# Side-chain changes in a minibinder against the hydroxyacylglutathione hydrolase GloC

The surface covered by the binder on GloC, a hydroxyacylglutathione hydrolase from a Lachnospiraceae bacterium, ran from a pocket lined with histidines and aspartates, across charged loops, to a phenylalanine-rich patch near the C-terminus. The 66-residue starting minibinder placed its N-terminal loop in the pocket and laid two helices over the rest. The structures and outcomes described here were all computed, and no binding was measured.

Target sequence: MKLFKHVVRSMDQNVYFYYDENTMEGVVIDPGNDAKKIMSLVEGNGINVKAILLTHGHGDHIGAIPEIKEKYNWPVAAHSWEVPVLTDERANLSGMITGTIEFAPDIVFEDNDIFEVGGCKLKVIHTPGHTIGGVCYYDDENRVLFAGDTLFYASVGRTDFPNPPVKDGIGYPSSENFDRLMSSIKDKLYALPDETVVYTGHGGETHIGFEKKFNPFVKG

Starting binder sequence: MILTEKDNTPRAVRHRRFMREPFVEGVADLILDGATDEDVALILAAKSPRRAAELRRLIAEELARR

Modelled complex:
């Protein structure tokens, strides 16, 4: 597998490109802005994009999708609990960031689903707290985690955003956000091998072993 | 979305205050459990020099209170 990122300067937001160099099949993770640059990087590297994988639906992670869809039909994938976020600009905050973006994903995941791309198996790990349907994508073979805004270098995602209304068994009250994020990290991410590299939604990469030992908010 | 030092909206200010106390207490706990000065420097490595200096002062105050 090959991995590189494009940093969206306006939000310091990381767009990831992850592909099998033998098949050229790959994914684009969290295309937050700079749609033309993203498409140019895909074309210049010869990546056969099988999906856009969303870690979550905040506007700074989805902002390039409307423009990409004018040229490509790459299916957009997200967790079922993120659908109320993606379909409501007040929940995804896109009106404040990029202008209103509302859509349903083409592929809907549940916790522990496997997305196959080339020879890679990406495990979907539901890690609620930053958003109700936030996920990480985990490649166990290569020890790589795309954590979105769940876990950062010596920090954690924000938990002060309002949730969509609890409906049809989806979601939880916004007052639970912090405790749910702490549980997601401790129970699910800290269970991964210590050498697992964490590619974050913003800023630099980290490792599960480092965060288990030194994260001030949540320890192993 | 992340918290930045440049975001001064009322929501971001409240969140920055909310997160500051758990961060400071968490680092103080690590120090009491044996974290070295080098370990603390690593924890603070992603902060600006000004913010790192502020957090070090607050950590020292927290340790003194315990």
């Amino acid at each position: 597998m090959k991995l590189f990122k494009h940093v969206v300067r306006s939000m310091d937001q990381n767009v990831y490109f992850y592909y099998d160099e033998n098949t050229m099949e790959g994914v684009v993770i969290d295309p937050g802005n700079d749609a033309k640059k993203i498409m140019s990087l895909v074309e210049g590297n010869g990546i056969n994009v099988k999906a856009i994988l969303l870690t979550h639906g905040h506007g700074d992670h989805i902002g390039a999708i409307p423009e990409i869809k004018e040229k490509y039909n790459w299916p957009v994938a997200a967790h079922s609990w993120e659908v109320p976020v993606l379909t409501d600009e007040r929940a995804n905050l896109s009106g404040m960031i990029t202008g209103t973006i509302e859509f349903a994903p083409d592929i809907v995941f549940e916790d522990n689903d496997i997305f196959e791309v080339g020879g890679c198996k990406l495990k979907v790990i539901h890690t609620p707290g930053h958003t109700i349907g936030g996920v990480c994508y985990y490649d166990d073979e290569n020890r790589v985690l795309f954590a979105g805004d769940t876990l950062f270098y010596a920090s954690v995602g924000r938990t002060d955003f309002p949730n969509p209304p609890v409906k049809d068994g989806i979601g939880y009250p916004s007052s639970e956000n912090f405790d749910r994020l702490m549980s997601s990290i401790k129970d699910k991410l800290y269970a991964l091998p210590d050498e697992t590299v964490v590619y974050t939604g913003h800023g630099g990469e980290t490792h599960i072993g480092f965060e288990k030992k030194f994260n001030p908010f949540v320890k192993g | 979305m992340i918290l930045t030092e440049k975001d001064n909206t009322p929501r971001a200010v409240r969140h920055r205050r909310f997160m500051r106390e758990p961060f400071v207490e968490g680092v103080a706990d690590l120090i009491l459990d044996g974290a070295t000065d080098e370990d603390v420097a690593l924890i603070l490595a992603a902060k600006s020099p000004r913010r790192a200096a502020e957090l070090r002062r607050l950590i020292a105050e927290e340790l003194a209170r315990r």

Each candidate was made by changing residues of the running best, initially the starting binder, and was compared with it.

## I2->S/F18->L/G26->A

The candidate I2->S/F18->L/G26->A was a far poorer predicted binder and could not be placed reliably on the target. In the starting binder, loop residue I2 lay against target F152 and H202. In helix 1, F18 met target F178, and the G26 backbone hydrogen-bonded to target K219. Lost hydrophobic surface or crowding at the glycine could have contributed, but the effects were inseparable.

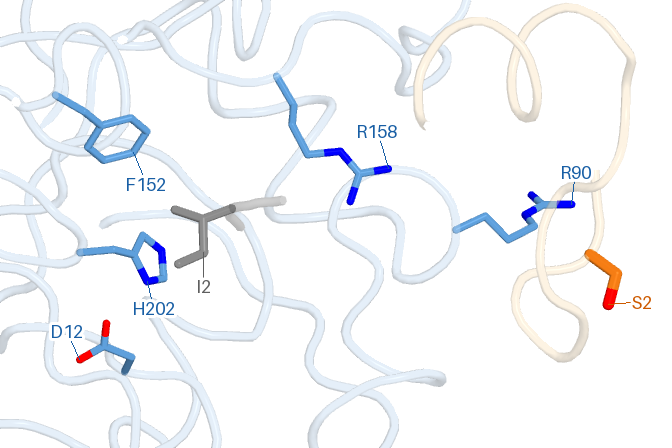
I2->S overlaid on the earlier pose near target F152 and H202, with the old side chain gray, the new one orange and target residues blue. These views use one predicted model apiece and draw its polar contacts as dashes; the text follows the consensus of the predictions, so the two can differ.

## L30->Y/A45->D

L30->Y/A45->D was predicted to weaken binding severely, leaving no dependable model of the complex. Binder L30, in helix 1, had rested on target F214 and K219, while A45, in helix 2, only grazed target Y153. Tyrosine may have fitted the leucine's space badly, or aspartate may have been unwelcome beside an aromatic ring.

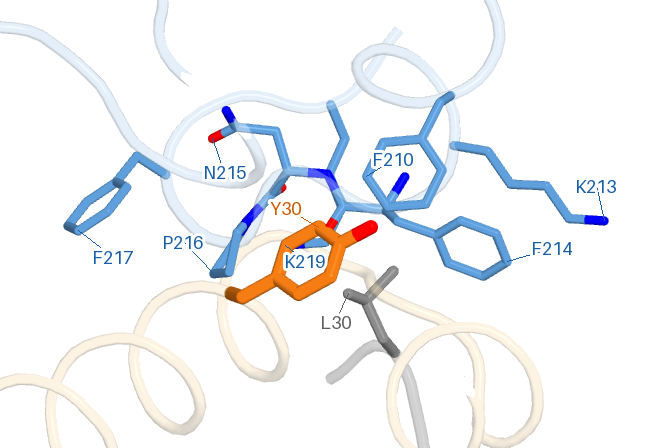
L30->Y overlaid on the earlier pose, with target F214, P216 and K219.

## D39->Y/L42->W

With D39->Y/L42->W, the design became a much poorer predicted binder whose position was uncertain. In helix 2, D39 had contacted target F214, and L42 had leaned on target F210 while hydrogen-bonding through its backbone to target Y153. Two large rings perhaps needed more room than this aromatic surface offered.

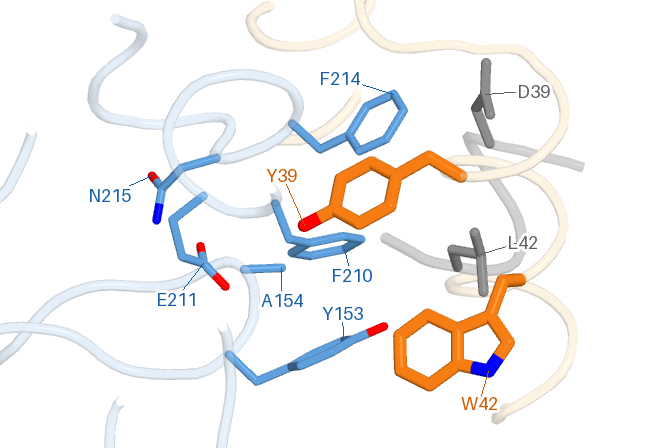
D39->Y/L42->W overlaid on the earlier pose, with target Y153, F210 and F214.

## I2->G/I43->L

I2->G/I43->L was predicted to weaken binding greatly. Binder G2 gave up the packing on target F152 and H202 and merely brushed the pocket, whereas L43, in helix 2, still met target F214 and P216. Binder H15 gained target T159, but binder R11, P22 and L42 lost their packing on target F161, F217 and F210, respectively. A more flexible loop or a differently shaped helix 2 side chain may have unsettled the interface.

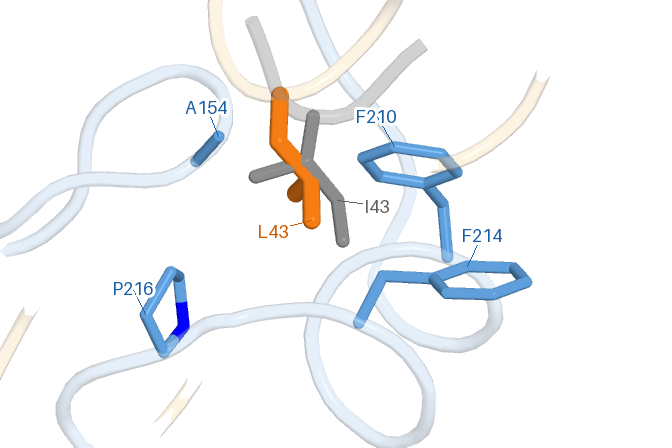
I43->L beside target F210, F214 and P216.

## M1->F/V27->I/L30->A

A far poorer predicted binder resulted from M1->F/V27->I/L30->A. Binder F1 retained the methionine's packing on target H58, L93, I97 and F161, and I27, in helix 1, stayed on target P216. A30, however, lost target F214 and hardly reached target K219. In helix 2, A35 moved onto target F214, I43 traded it for target A154, and L42 let go of target Y153 and F210. Shortening the leucine may have rearranged this patch, although that change was not tested alone.

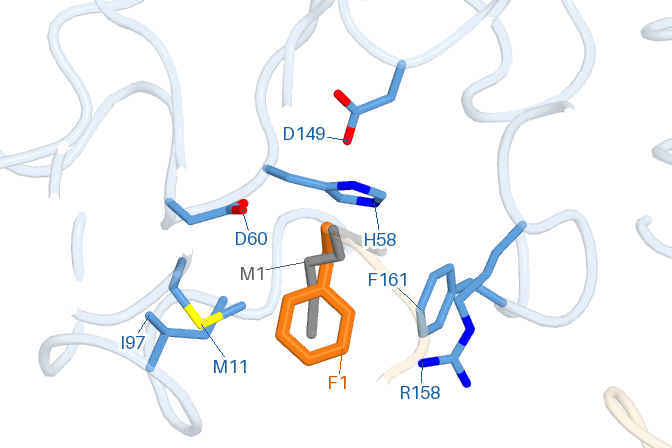
M1->F among target H58, D60, I97 and F161.

## I2->T/R11->K

I2->T/R11->K left predicted binding essentially unchanged and was not kept. Binder T2, branched like isoleucine, preserved the packing on target F152 and H202 and added a backbone hydrogen bond to the latter. In helix 1, K11 made only glancing contact where arginine had lain against target D160 and F161. Gains and losses may have offset each other.

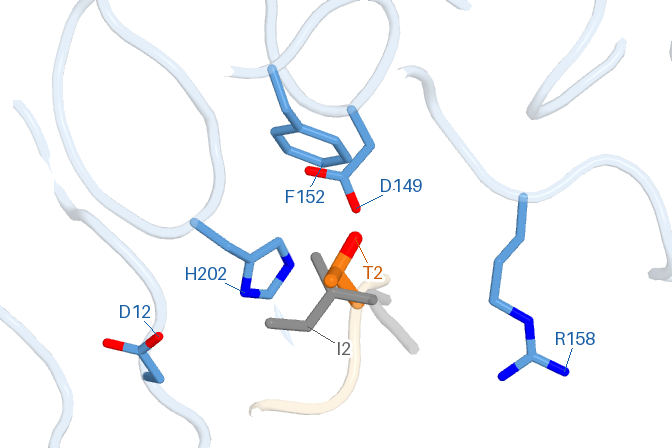
I2->T beside target F152 and H202.

## M1->I/I2->A/L32->E

The candidate M1->I/I2->A/L32->E was a better predicted binder and became the running best. Binder I1 kept the packing on target H58, L93, I97 and F161 and added packing on target D60. Its backbone still hydrogen-bonded to target D60 and D149, though no longer to H202. Binder A2 still reached target F152 and H202, while position 32, in helix 1, had no stable target contact before or after.

Isoleucine, less flexible than methionine, may have settled into the pocket more readily, and glutamate may have suited a position away from the interface. No single change could be credited, and all three were carried forward.

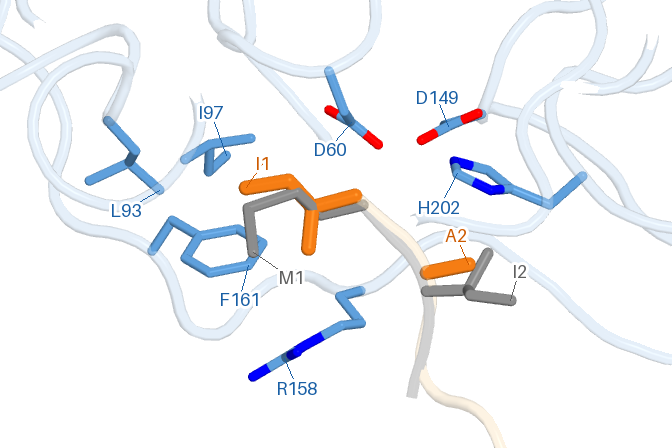
M1->I/I2->A with target D60, L93, I97, D149, F161 and H202.

## G26->E/D29->S

G26->E/D29->S was predicted to weaken binding sharply and yielded no trustworthy pose. In the running best, both helix 1 residues lightly touched target K219, and G26 also brushed target P216. Glutamate could in principle pair with the lysine, but it may have lacked room, and serine removed a charge that had complemented that same lysine.

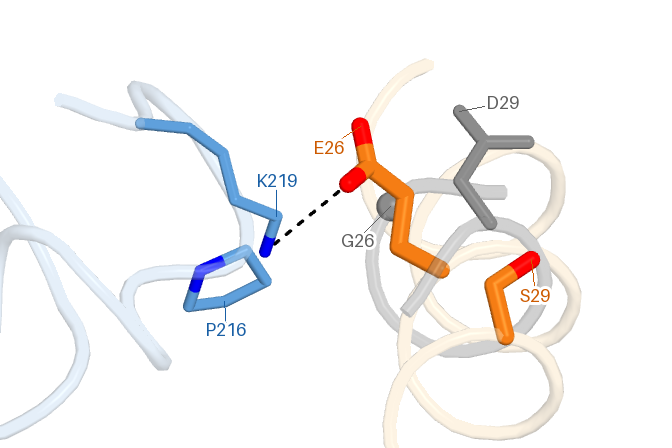
G26->E/D29->S near target P216 and K219.

## L30->F/I43->G

L30->F/I43->G gave a much poorer predicted binder with no reliable placement. Binder L30 and I43 had both packed against target F214, from different helices. A rigid ring at one position and no side chain at the other probably spoiled that shared fit, and glycine may also have destabilized helix 2.

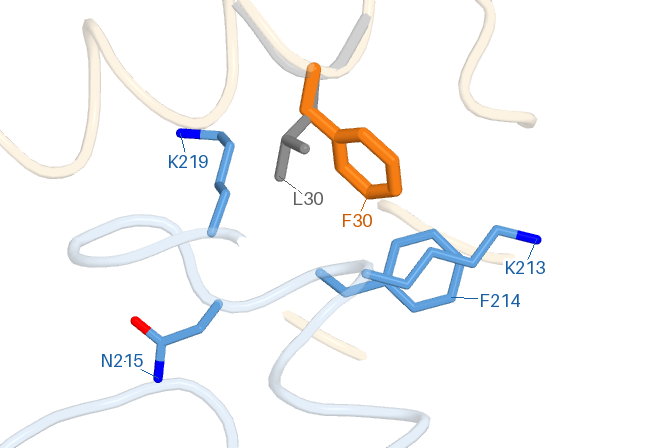
L30->F overlaid on the earlier pose, with target F214 and K219.

## I1->V/A2->R/R11->K

The changes I1->V/A2->R/R11->K were predicted to weaken binding. Binder V1 remained in the pocket but fell short of target L93 and I97. R2 kept the packing on target F152 and H202 and hydrogen-bonded to the H202 backbone. Binder K11 lost the arginine's hydrogen bond to the target D160 backbone and its packing on target F161, yet stayed near the like charge of target R158. Since K11 had appeared earlier in a neutral candidate, the loop changes seemed the likelier cause.

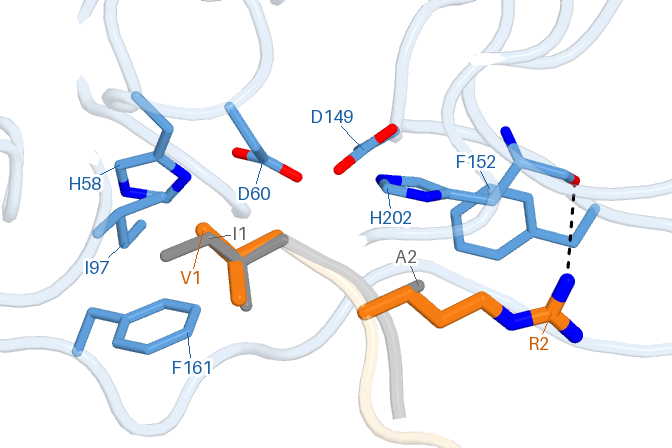
I1->V/A2->R with target H58, D60, I97, F152 and H202.

## A12->V/L30->K/A46->M

Predicted binding was weakened drastically by A12->V/L30->K/A46->M, and no credible pose emerged. Binder A12, in helix 1, had skimmed target R158, and A46, in the loop after helix 2, had skimmed target Y153. Enlarging either could have caused crowding. K30 also put a positive charge where leucine had packed on target F214 and the positively charged K219.

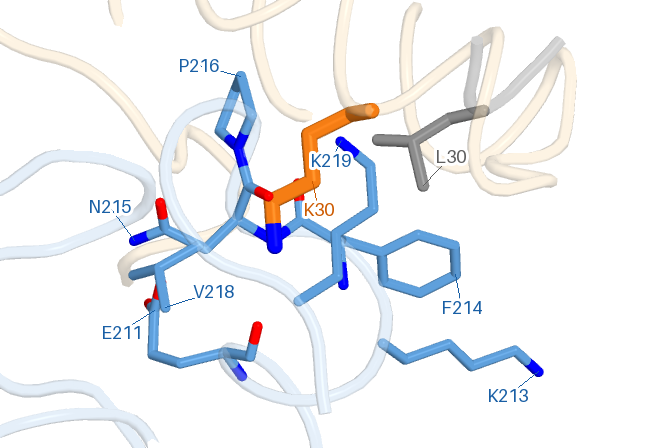
L30->K overlaid on the earlier pose, with target K213, F214 and K219.

## H15->I/G26->W/I43->W

H15->I/G26->W/I43->W was a far poorer predicted binder, without a convincing position on the target. Isoleucine replaced the polar helix 1 histidine that had lain against target R158 and D160. The tryptophans added considerable bulk at binder position 26, near target P216 and K219, and at position 43, against target F214. Either polar mismatch or crowding was plausible.

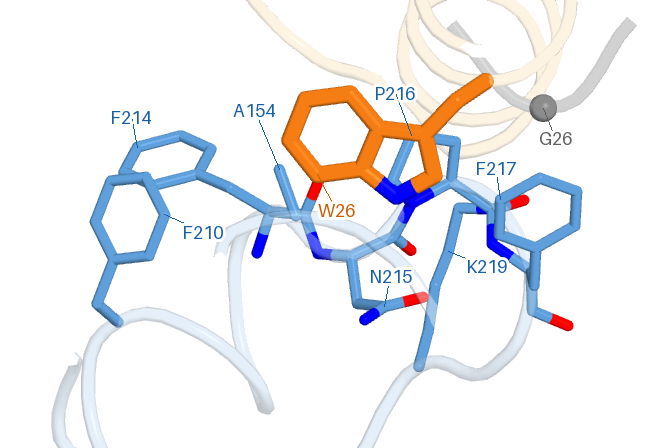
G26->W overlaid on the earlier pose, with target P216, F217 and K219.

## P22->L/E25->R

P22->L/E25->R was predicted to strengthen binding, and both helix 1 changes entered the running best. Binder P22 had packed only on target F217, whereas L22 also reached target F178. Position 25 made no lasting target contact as either residue. Elsewhere, the binder I1 backbone switched a hydrogen bond from target D60 to H130, binder R11 moved from target F161 to P162, and binder D7 came near the like charge of target D160.

Leucine plausibly covered the two rings better, and removing proline may have steadied the helix, but a contribution from arginine could not be excluded.

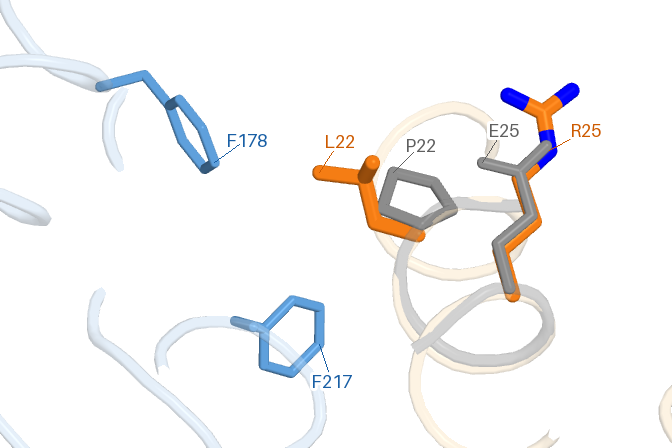
P22->L/E25->R with target F178 and F217.

## F23->W/G26->D

The candidate F23->W/G26->D was a poorer predicted binder. In helix 1, W23 kept the phenylalanine's contacts with target P216 and F217, and D26 packed on target P216 and formed a salt bridge with target K219. Binder A45 settled on target Y153, but binder L30 lost target F214. The added bulk may have displaced the helix at a cost that the salt bridge did not repay.

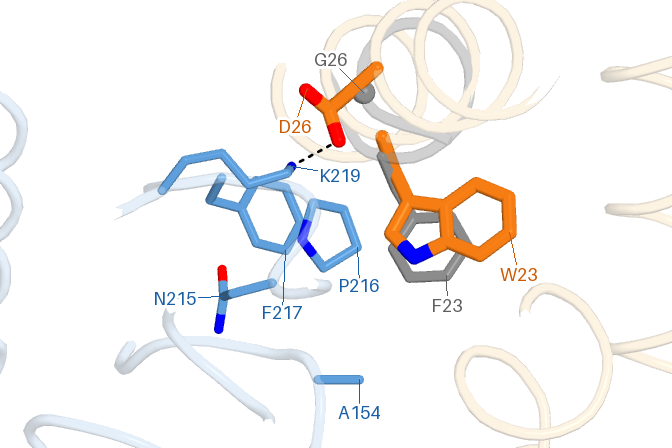
F23->W/G26->D beside target P216, F217 and K219.

## G26->A/D39->E/A45->S

G26->A/D39->E/A45->S was predicted to weaken binding. Binder A26 packed on target P216, E39 stayed on target F214 while forming a salt bridge with target K213, and S45 hydrogen-bonded to target Y153. Binder V27, however, lost target P216. Even a methyl group at position 26 may have nudged helix 1 away, and polar contacts that compete with water often repay little.

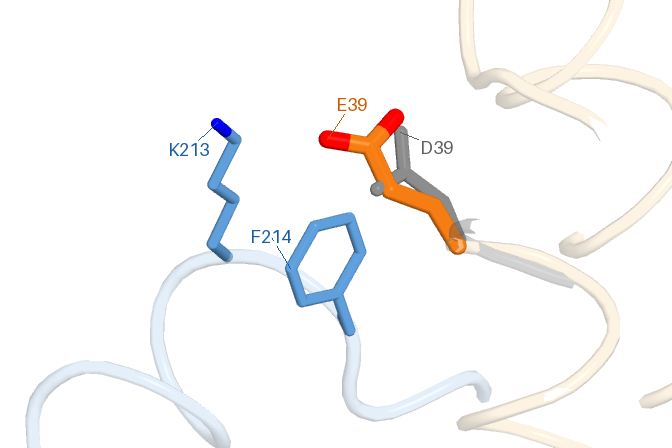
D39->E beside target K213 and F214.

## A2->Y/L3->M

Predicted binding was about the same with A2->Y/L3->M, and the running best stood. In the binder's N-terminal loop, Y2 packed on target H202 as alanine had, while M3 lost the leucine's contact with target M11. Position 2 appeared to have room for a ring, and the contact at position 3 seemed dispensable in this setting.

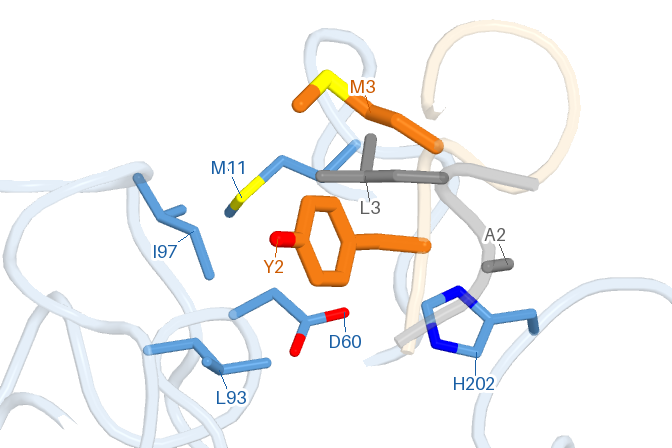
A2->Y/L3->M near target M11 and H202.

## F18->L/L22->K

F18->L/L22->K neither strengthened nor weakened predicted binding appreciably, and was not adopted. Binder L18 lost the phenylalanine's contact with target F178, but K22 still packed on target F178 and F217. The hydrocarbon stem of lysine probably stood in for leucine, suggesting that reach mattered more there than a wholly nonpolar side chain.

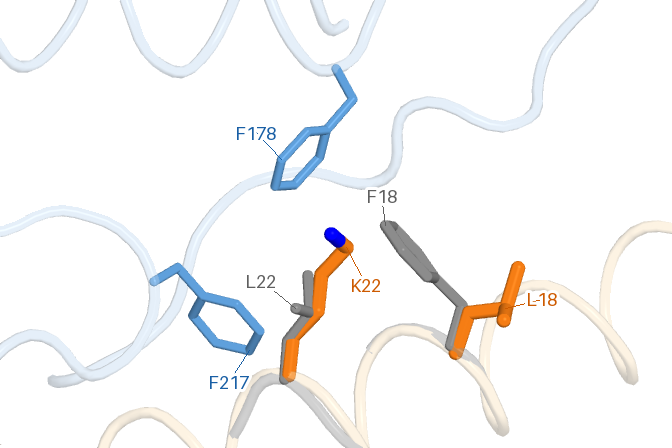
F18->L/L22->K with target F178 and F217.

## The final design

The best design overall carried M1->I/I2->A/P22->L/E25->R/L32->E. It was a far better predicted binder than the start, with a confidently modelled interface.

Final binder sequence: IALTEKDNTPRAVRHRRFMRELFVRGVADLIEDGATDEDVALILAAKSPRRAAELRRLIAEELARR

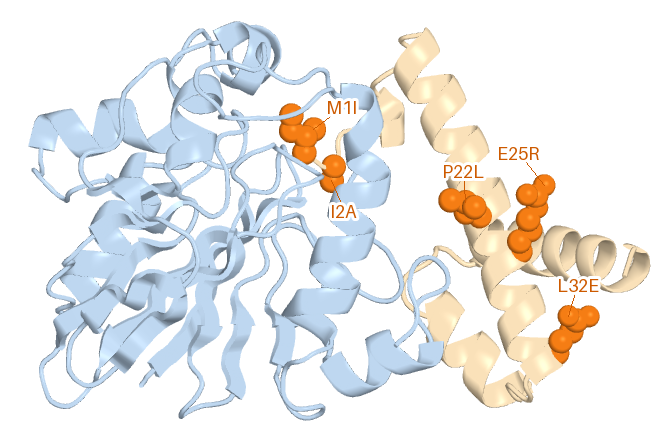
The final complex, with the target pale blue, the binder pale orange and side chains that differ from the start as orange spheres.

## What the target wants from a binder

Because changes were always made in groups, these preferences are inferences. In the pocket, the predictions favored isoleucine at binder position 1, long enough to reach target L93 and I97, with its backbone hydrogen-bonded to target H130 and D149. Position 2, against target H202, accepted alanine, isoleucine, threonine or tyrosine, whereas glycine, serine and arginine appeared only in poorer candidates. Across the charged loop, the final model retained polar residues: binder D7 paired with target R158, and binder R11 and H15 lay against target D160.

On the aromatic patch, the predictions favored close, largely nonpolar packing. Binder M19 and a long side chain at position 22, leucine or lysine, spanned target F178 and F217, while F18 appeared less critical. Binder F23 and V27 covered target P216, and binder L30, D39, L42 and I43 fitted around target F210 and F214. Every candidate that altered binder G26, L30 or I43 was a poorer predicted binder. The predictions therefore favored keeping those residues, avoiding extra bulk around them, and not trading their packing for peripheral salt bridges or hydrogen bonds.